# Shaping a nanobody against a BACON domain-containing protein

The target is a BACON domain-containing protein from a Bacteroidota bacterium, possibly a single domain of it: MLKQTFLLILVILSLSACEKNDDKHVKYLVTDSESGFNVTYRNSSGATVSEEITVASTEDEWTYTYKAEKGDIVYVSAIYKDINSKIKVAILINGKVYKQASSKYDTINFVTVSGTIAY

The starting binder is a nanobody of 117 residues: QVQLQESGGGLVQPGGSLRLSCAASGSDDGISVRGWYRQAPGKQREPVAISINGFFIKYAEPVKGRFTISRDNAQNKVYLQMNSLKPEDTAVYYCWLFPIDTDEFSWGQGTQVTVSS

Folding the sequences together gives this model.
């Protein structure tokens, strides 16, 4: 009984060390824009990066994908010129929407989503 | 929740300078989107300056070269240095904050800036 319990604990620890579900594939997504925007985000190296994006049609998408870890901070902001612009910003983790937001007319000229990867 | 308090507004002549301050309580460990908006009488609120993580900054075209956003992380403050002020800069100035780990966008109550000719 004690030997089986000890063996089960060792097997559990080994299985935990070998599990692949700790991989966190982060995807930033900016969609639905009719005009250009600045995108500012945390990149794969943990640095903040800013890019000016040209948009030819509302079906254009901007994406950035990288592998992150539990506890990492993720963020993306889209900053647009026309306060009445339509824009949608999302963060996906392992293919699932973690956070998303859309532009609000009349007050703010940016959309930001951010958070800490909890699992 | 983060609470914001603006200060430093007032009456100034054209060509003068003011420094706005925004103190935040209950924030935050360094990564945040912060900024300033303004609303002139009879007009919609408009963006003035956006600071992302303190290193990436964008200004509205009418204020480029005249206004500078900065931050003091030790005191949890954001500043707006306003130089070469014009009558068109007359507005209520609001600071705002979007902290990491929350979905809540915070606004201050505003501080009046009046540039009289």
């Amino acid at each position: 009984m004690l030997k089986q319990t000890f063996l089960l604990i060792l097997v559990i620890l080994s299985l935990s060390a070998c599990e692949k579900n700790d991989d966190k594939h982060v995807k930033y997504l900016v969609t639905d824009s009719e005009s250009g925007f600045n995108v500012t985000y945390r990149n794969s190296s943990g640095a903040t990066v800013s890019e000016e994006i040209t948009v030819a049609s509302t079906e254009d998408e901007w994406t950035y994908t990288y592998k992150a870890e539990k506890g990492d901070i993720v963020y993306v902001s889209a900053i647009y010129k026309d306060i009445n612009s339509k824009i949608k910003v999302a963060i996906l983790i392992n293919g699932k929407v973690y956070k998303q937001a859309s532009s609000k007319y009349d007050t703010i000229n940016f959309v930001t989503v951010s958070g800490t990867i909890a699992y | 929740q983060v609470q914001l308090q603006e200060s430093g507004g007032g009456l100034v002549q054209p060509g003068g300078s003011l420094r706005l301050s925004c103190a935040a309580s209950g924030s935050d460990d360094g990564i945040s989107v912060r900024g300033w908006y303004r609303q002139a009488p009879g007009k919609q609120r408009e963006p003035v300056a956006i600071s992302i993580n303190g290193f990436f900054i964008k200004y509205a075209e009418p204020v480029k070269g005249r206004f500078t956003i900065s931050r003091d992380n030790a005191q949890n403050k954001v500043y707006l240095q306003m130089n070469s002020l014009k009558p068109e800069d007359t507005a209520v100035y609001y600071c705002w904050l979007f902290p990491i780990d929350t979905d809540e966008f915070s606004w201050g109550q505003g501080t009046q800036v009046t540039v009289s000719s």

Numbering runs sequentially along each chain, without an antibody scheme. The site lies mostly on the target's strands, where Ile73, Tyr75, Ile79 and Phe110 sit among polar residues such as Thr40, Thr48, Lys99 and Thr112, and takes in a loop from Asp106 to Asn109.

The interfaces are predicted and the changes in binding are a computational model's estimates, so nothing here is measured. At the outset, the model cannot place the nanobody on the target with confidence.

## 1. I50V/F56H/F98G/I100W

The mutant I50V/F56H/F98G/I100W ranks lower than the starting design. Its substitutions span CDR2 and CDR3, but neither design has a reliable pose, so no contacts explain the drop.

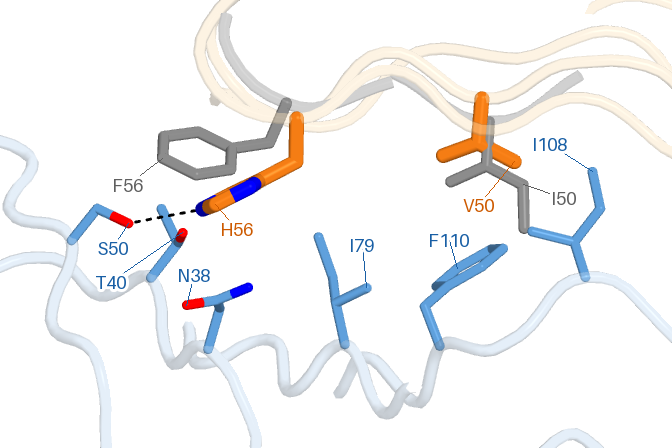
F56H and I50V near target Thr40, Ile79 and Phe110, with the old binder laid onto the new pose, old side chains gray, new ones orange and target residues blue. Only one of the repeated predictions is pictured each time, with dashes for its possible hydrogen bonds; the text follows the consensus of the predictions, so the two can differ.

## 2. F105V

F105V ranks about level with the start and is not kept. Removing this CDR3 ring leaves the nanobody's placement uncertain.

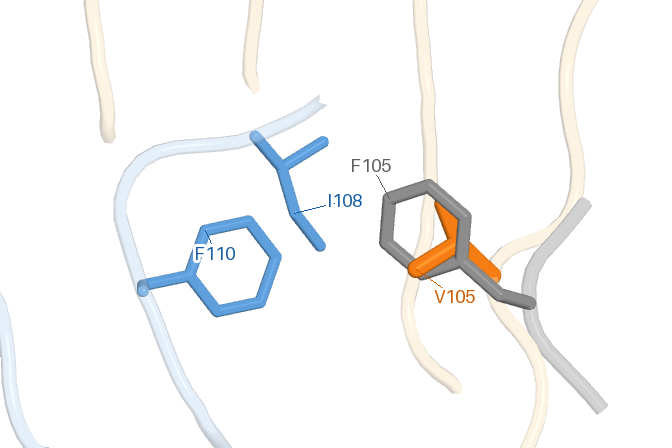
F105V beside target Ile108 and Phe110.

## 3. K58V

With K58V, the ranking again hardly moves. Trading a CDR2 charge for a small hydrophobic group yields no dependable pose, and the start remains the best design so far.

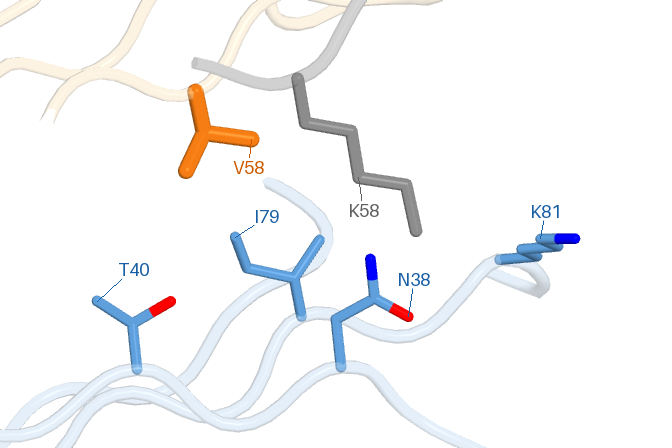
K58V with target Asn38, Thr40, Ile79 and Lys81.

## 4. V33D

V33D makes the nanobody more likely to bind, by the model. A confident pose appears, in which Asp33 of CDR1 hydrogen-bonds to target Tyr75 and Thr112 and rests against Tyr75 and Phe110. A carboxylate can accept bonds from these hydroxyls where valine cannot, which probably fixes the binder's position on the strands. This becomes the best design so far.

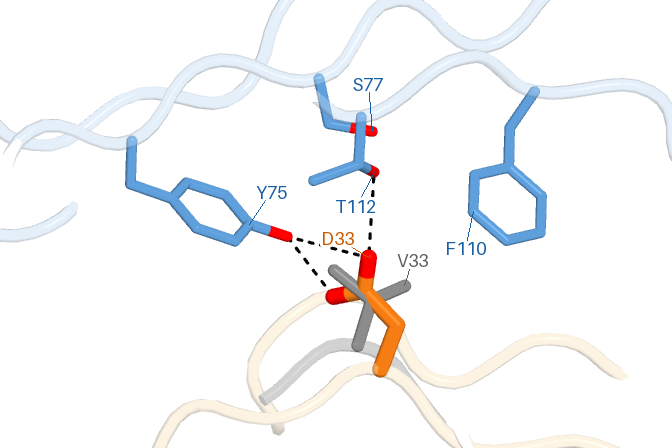
V33D among target Tyr75, Ser77, Phe110 and Thr112.

## 5. D101W

Adding D101W lowers the ranking relative to V33D alone. Asp101 in CDR3 lies against target Gly115 and hydrogen-bonds to Thr116, including its backbone. With tryptophan the pose becomes uncertain, perhaps because the indole is too large for so close an approach to the target's main chain.

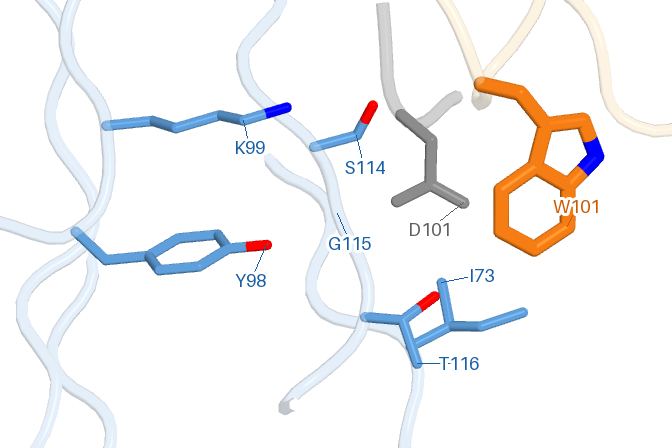
D101W near target Lys99, Gly115 and Thr116.

## 6. I52N/N53E/F55H/K58P

I52N/N53E/F55H/K58P also ranks below the V33D design. Beforehand, binder Ile52 touches target Thr40, Tyr75, Ile79 and Phe110, and binder Phe55 covers target Thr48 to Ser50. Binder Asn53 and Lys58 hydrogen-bond to target Thr48 and the Tyr80 backbone, respectively. The mutant cannot be placed reliably. Lost hydrophobic surface in CDR2 is a plausible cause, though no single substitution can be blamed.

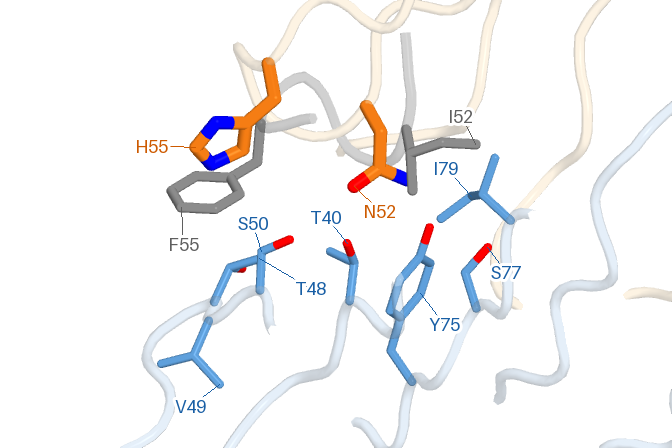
I52N and F55H, laid onto the earlier design's pose, near target Thr48, Tyr75 and Ile79.

## 7. I50Y

By the model, the I50Y mutant is less likely to bind. Ile50 in CDR2 sits against target Phe110, and with tyrosine there the pose is no longer well defined. The long, rigid ring may not fit the space that isoleucine fills.

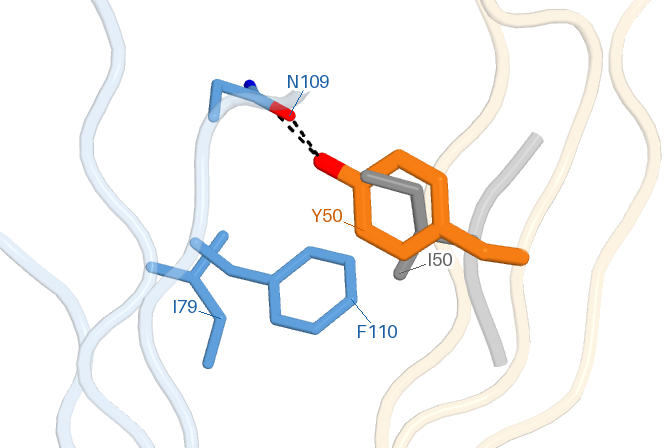
I50Y beside target Ile79, Asn109 and Phe110.

## 8. D103E

D103E leaves the ranking essentially unchanged. Asp103 in CDR3 only grazes target Lys99, and glutamate keeps the charge while brushing Lys99 and Ser114. The position looks peripheral, and V33D is still the only substitution carried forward.

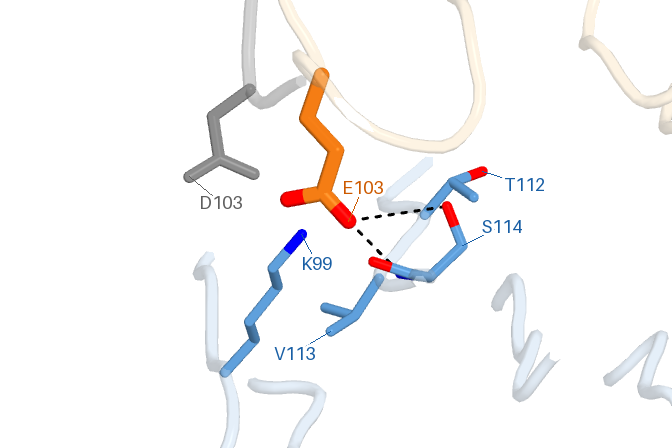
D103E near target Lys99 and Ser114.

## 9. I52L/K58F/F98L/D101G

I52L/K58F/F98L/D101G ranks far higher and becomes the best design so far. In CDR2, Leu52 keeps target Thr40, Ile79 and Phe110 but leaves Tyr75, while the new Phe58 trades lysine's bond to the target's Tyr80 backbone for packing against Ile79. In CDR3, Leu98 only skims target Phe110 and Thr112, where phenylalanine pressed on Thr112. Binder Gly101 gives up target Gly115 and Thr116 and bonds through its own backbone to Lys99 and Ser114.

Other binder residues adjust: Asn53, Phe56 and Ile100 gain packing with target Thr48, Thr40 and Tyr75, respectively, while binder Asp33 loses target Phe110. Better burial of target Ile79 and a closer CDR3 backbone may both help, but the effects cannot be separated.

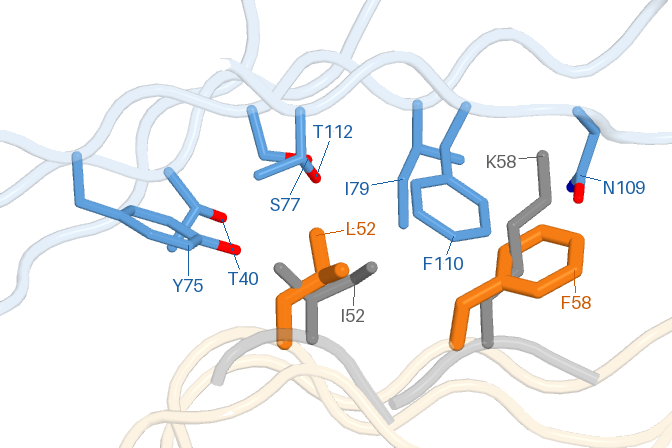
I52L and K58F with target Thr40, Tyr75, Ile79 and Phe110.

## 10. F56V

F56V ranks far below this new design. Phe56 in CDR2 spans target Asn38, Thr40, Ser50 and Ile79, whereas valine reaches only Thr40 and Ser50. Binder Phe55 also slips off target Val49. The broad ring seems to bridge strands in a way that a short side chain cannot.

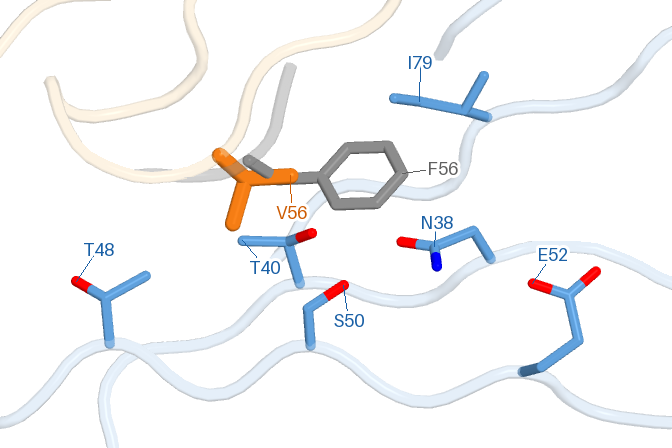
F56V with target Asn38, Thr40, Ser50 and Ile79.

## 11. I100V

I100V ranks higher and is carried forward. Ile100 in CDR3 touches target Ile73, Tyr75, Ser114 and Gly115, and valine retains only Gly115, so local contacts do not explain the gain. Elsewhere, binder Ile50 now reaches target Ile79, suggesting that a smaller residue in CDR3 lets CDR2 seat better.

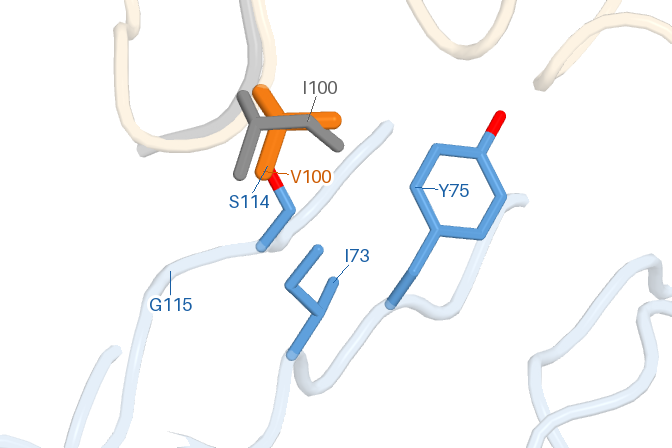
I100V near target Ile73, Tyr75, Ser114 and Gly115.

## 12. N53L

With N53L, the model finds binding far less likely than for the best design so far, which now includes I100V. Leucine keeps contact with target Tyr75 but loses asparagine's hydrogen bond and packing with Thr48. Binder Leu52 gains target Ser77, yet framework Tyr37 loses its bonds to target Asn109 and framework Gln44 leaves target Thr107. The amide may help set the angle of the whole nanobody.

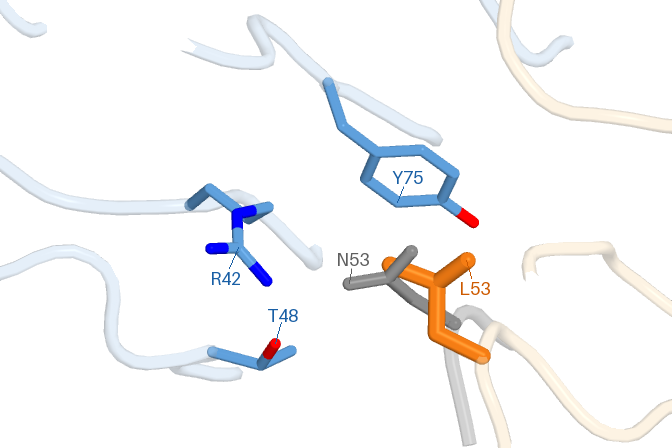
N53L beside target Arg42, Thr48 and Tyr75.

## 13. S32T/F55A/F56V/F58K

S32T/F55A/F56V/F58K ranks far lower. Binder Thr32 gains target Tyr75, and binder Lys58 still touches target Ile79. However, alanine at 55 gives up target Val49 and Ser50, and valine at 56 gives up target Asn38 and Ile79. Framework contacts with target Asp106 and Thr107 also go. Stripping the rings from CDR2 is the likely cost, consistent with F56V alone.

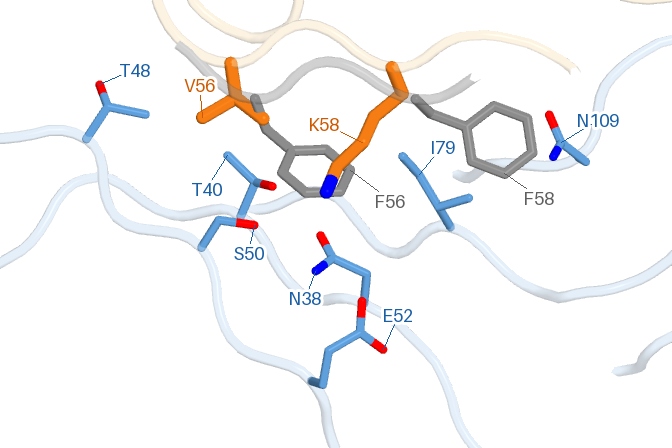
F56V and F58K near target Asn38, Thr40, Ser50 and Ile79.

## 14. I31L/N53G/F58Y/G101A

The combination I31L/N53G/F58Y/G101A is less likely to bind, by the model. Binder Leu31 sits more firmly on target Arg42 and Ile73, and binder Tyr58 keeps target Ile79. Glycine at 53 loses target Thr48, though its backbone bonds to Tyr75, and alanine at 101 keeps the bond to target Lys99 but not Ser114. Other contacts shift in both directions, so the cause is unclear.

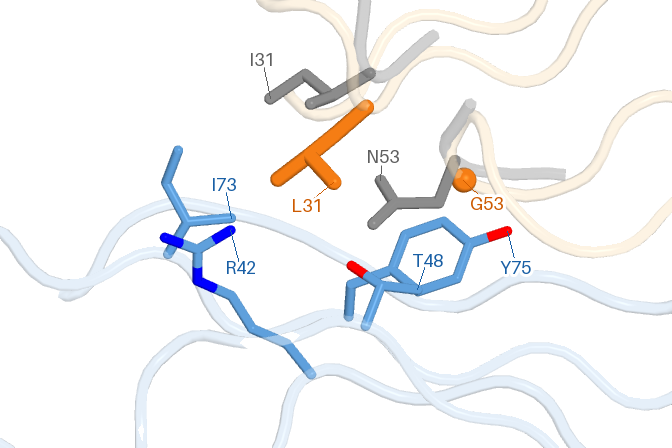
N53G and I31L with target Arg42, Thr48, Ile73 and Tyr75.

## 15. F56V

F56V, now made in the design carrying I100V, again ranks far lower. This time, removing the ring that covers target Asn38, Thr40, Ser50 and Ile79 leaves no trustworthy pose. A large drop in both backgrounds argues that binder Phe56 is an anchor.

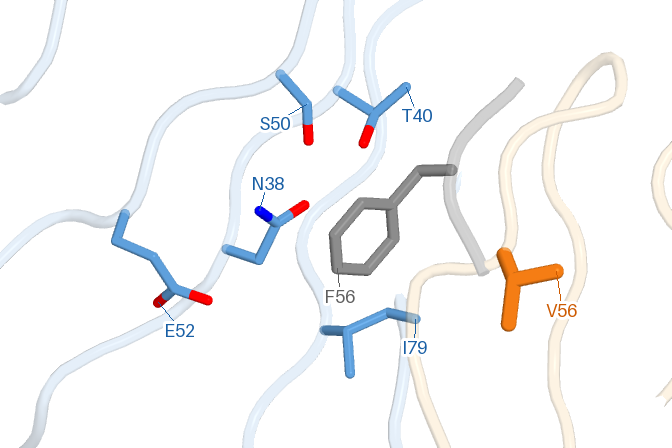
F56V, laid onto the earlier design's pose, near target Asn38, Thr40, Ser50 and Ile79.

## 16. I31N

I31N sends the ranking far down. Ile31 in CDR1 makes only glancing contact with target Arg42 and Ile73, while asparagine bonds to the first and packs against the second. Across the interface, though, framework Gln44 and Arg45 lose their hold on target Asp106 and Thr107. The new bond may tilt the binder at the expense of that loop.

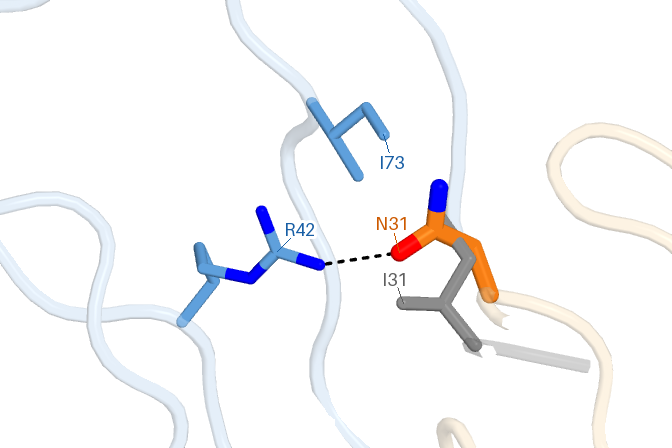
I31N beside target Arg42 and Ile73.

## 17. L52F/W96F/L98H/V100Y

L52F/W96F/L98H/V100Y is far less likely to bind, by the model. In CDR3, Phe96 keeps target Phe110, His98 meets target Thr112, and Tyr100 adds packing and hydrogen bonds around target Gly115 and Thr116. In CDR2, Phe52 exchanges target Thr40 for Ser77, and binder Ile50 and Phe56 both lose target Ile79. The added bulk may lever CDR2 out of position, outweighing the new contacts.

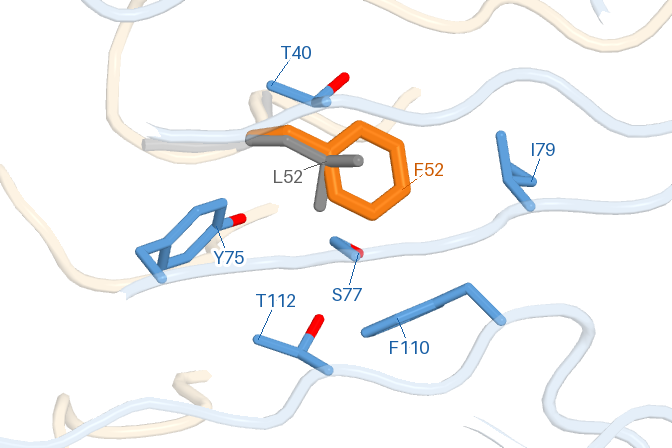
L52F among target Thr40, Ser77, Ile79 and Phe110.

## 18. F105P

F105P ranks lower. Phe105 in CDR3 leans on target Phe110, whereas proline makes no lasting contact. Binder Glu104 gains a salt bridge to target Lys104, but framework Arg45 loses its bond to the target's Asp106 backbone and binder Ile50 leaves target Ile79. The charge pair apparently cannot repay these losses.

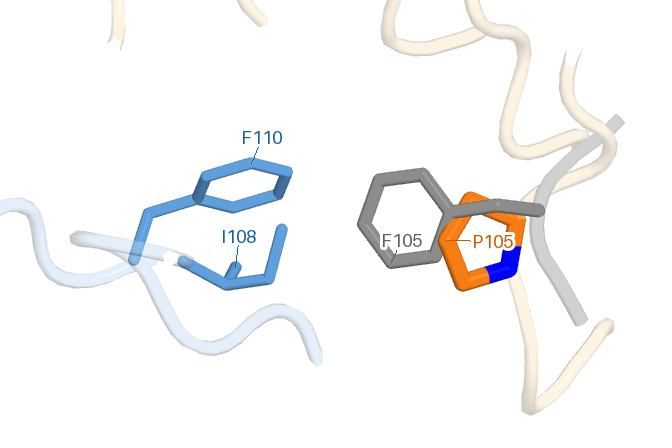
F105P beside target Ile108 and Phe110.

## 19. I50T/F55W/F56W/V100T

I50T/F55W/F56W/V100T ranks far lower. The threonines put hydroxyls where nonpolar side chains met target Ile79, Phe110 and Gly115, and the tryptophans enlarge the rings lying near target Ser50. Either polarity or crowding could be responsible, but the mutant's pose is too uncertain to tell.

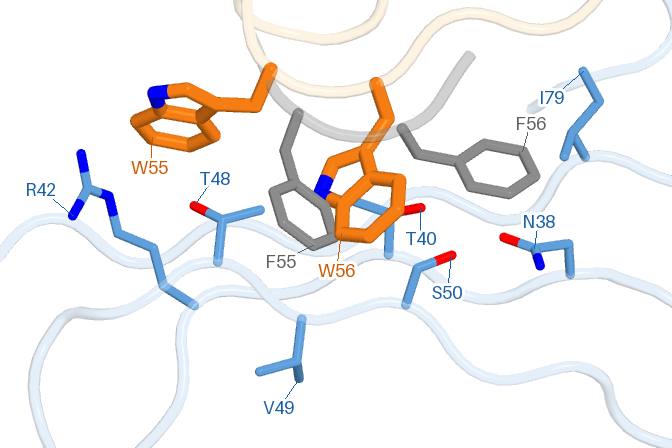
F56W and F55W near target Thr40, Thr48, Ser50 and Ile79.

## The final design and what the target wants

The best design overall is mutant 11, which carries V33D/I52L/K58F/F98L/I100V/D101G, ranks far above the start and has a confidently predicted interface.

Its sequence is: QVQLQESGGGLVQPGGSLRLSCAASGSDDGISDRGWYRQAPGKQREPVAISLNGFFIFYAEPVKGRFTISRDNAQNKVYLQMNSLKPEDTAVYYCWLLPVGTDEFSWGQGTQVTVSS

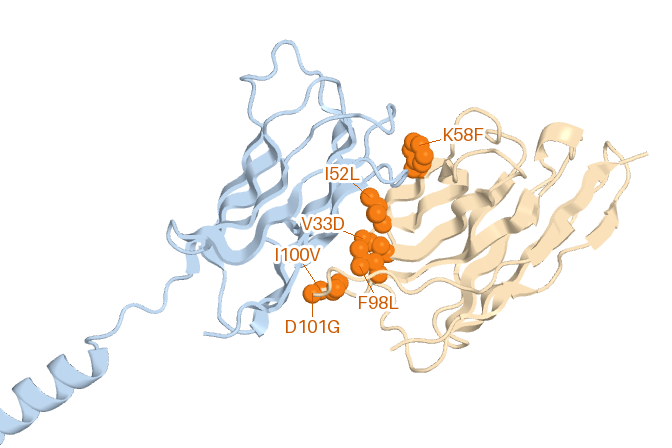
The final complex, with the target pale blue, the binder pale orange and side chains that differ from the start as orange spheres.

The predictions favor a hydrophobic cover for target Ile79 and Phe110, supplied by binder Ile50, Leu52, Phe58, Trp96 and Phe105. Beside it, binder Phe55 and Phe56 lay their rings over the strands, with the clearest evidence for phenylalanine at 56.

They also favor short polar side chains facing the target's hydroxyls: aspartate at binder position 33 for target Tyr75 and Thr112, and asparagine at 53 for target Thr48. CDR3 does best with small residues at 100 and 101, here valine and glycine, and its backbone bonded to target Lys99 and Ser114. Framework Tyr37, Gln44, Arg45, Pro47 and Trp107 hold the target's loop from Asp106 to Asn109, and several lower-ranking mutants loosen that grip from a distance.

By the model, the binder substitutions to avoid are large rings at 50 or 101, valine at 56, leucine at 53, asparagine at 31 and proline at 105. A new local contact is a poor guide by itself, since the predictions favor designs that keep both the strands and the loop engaged.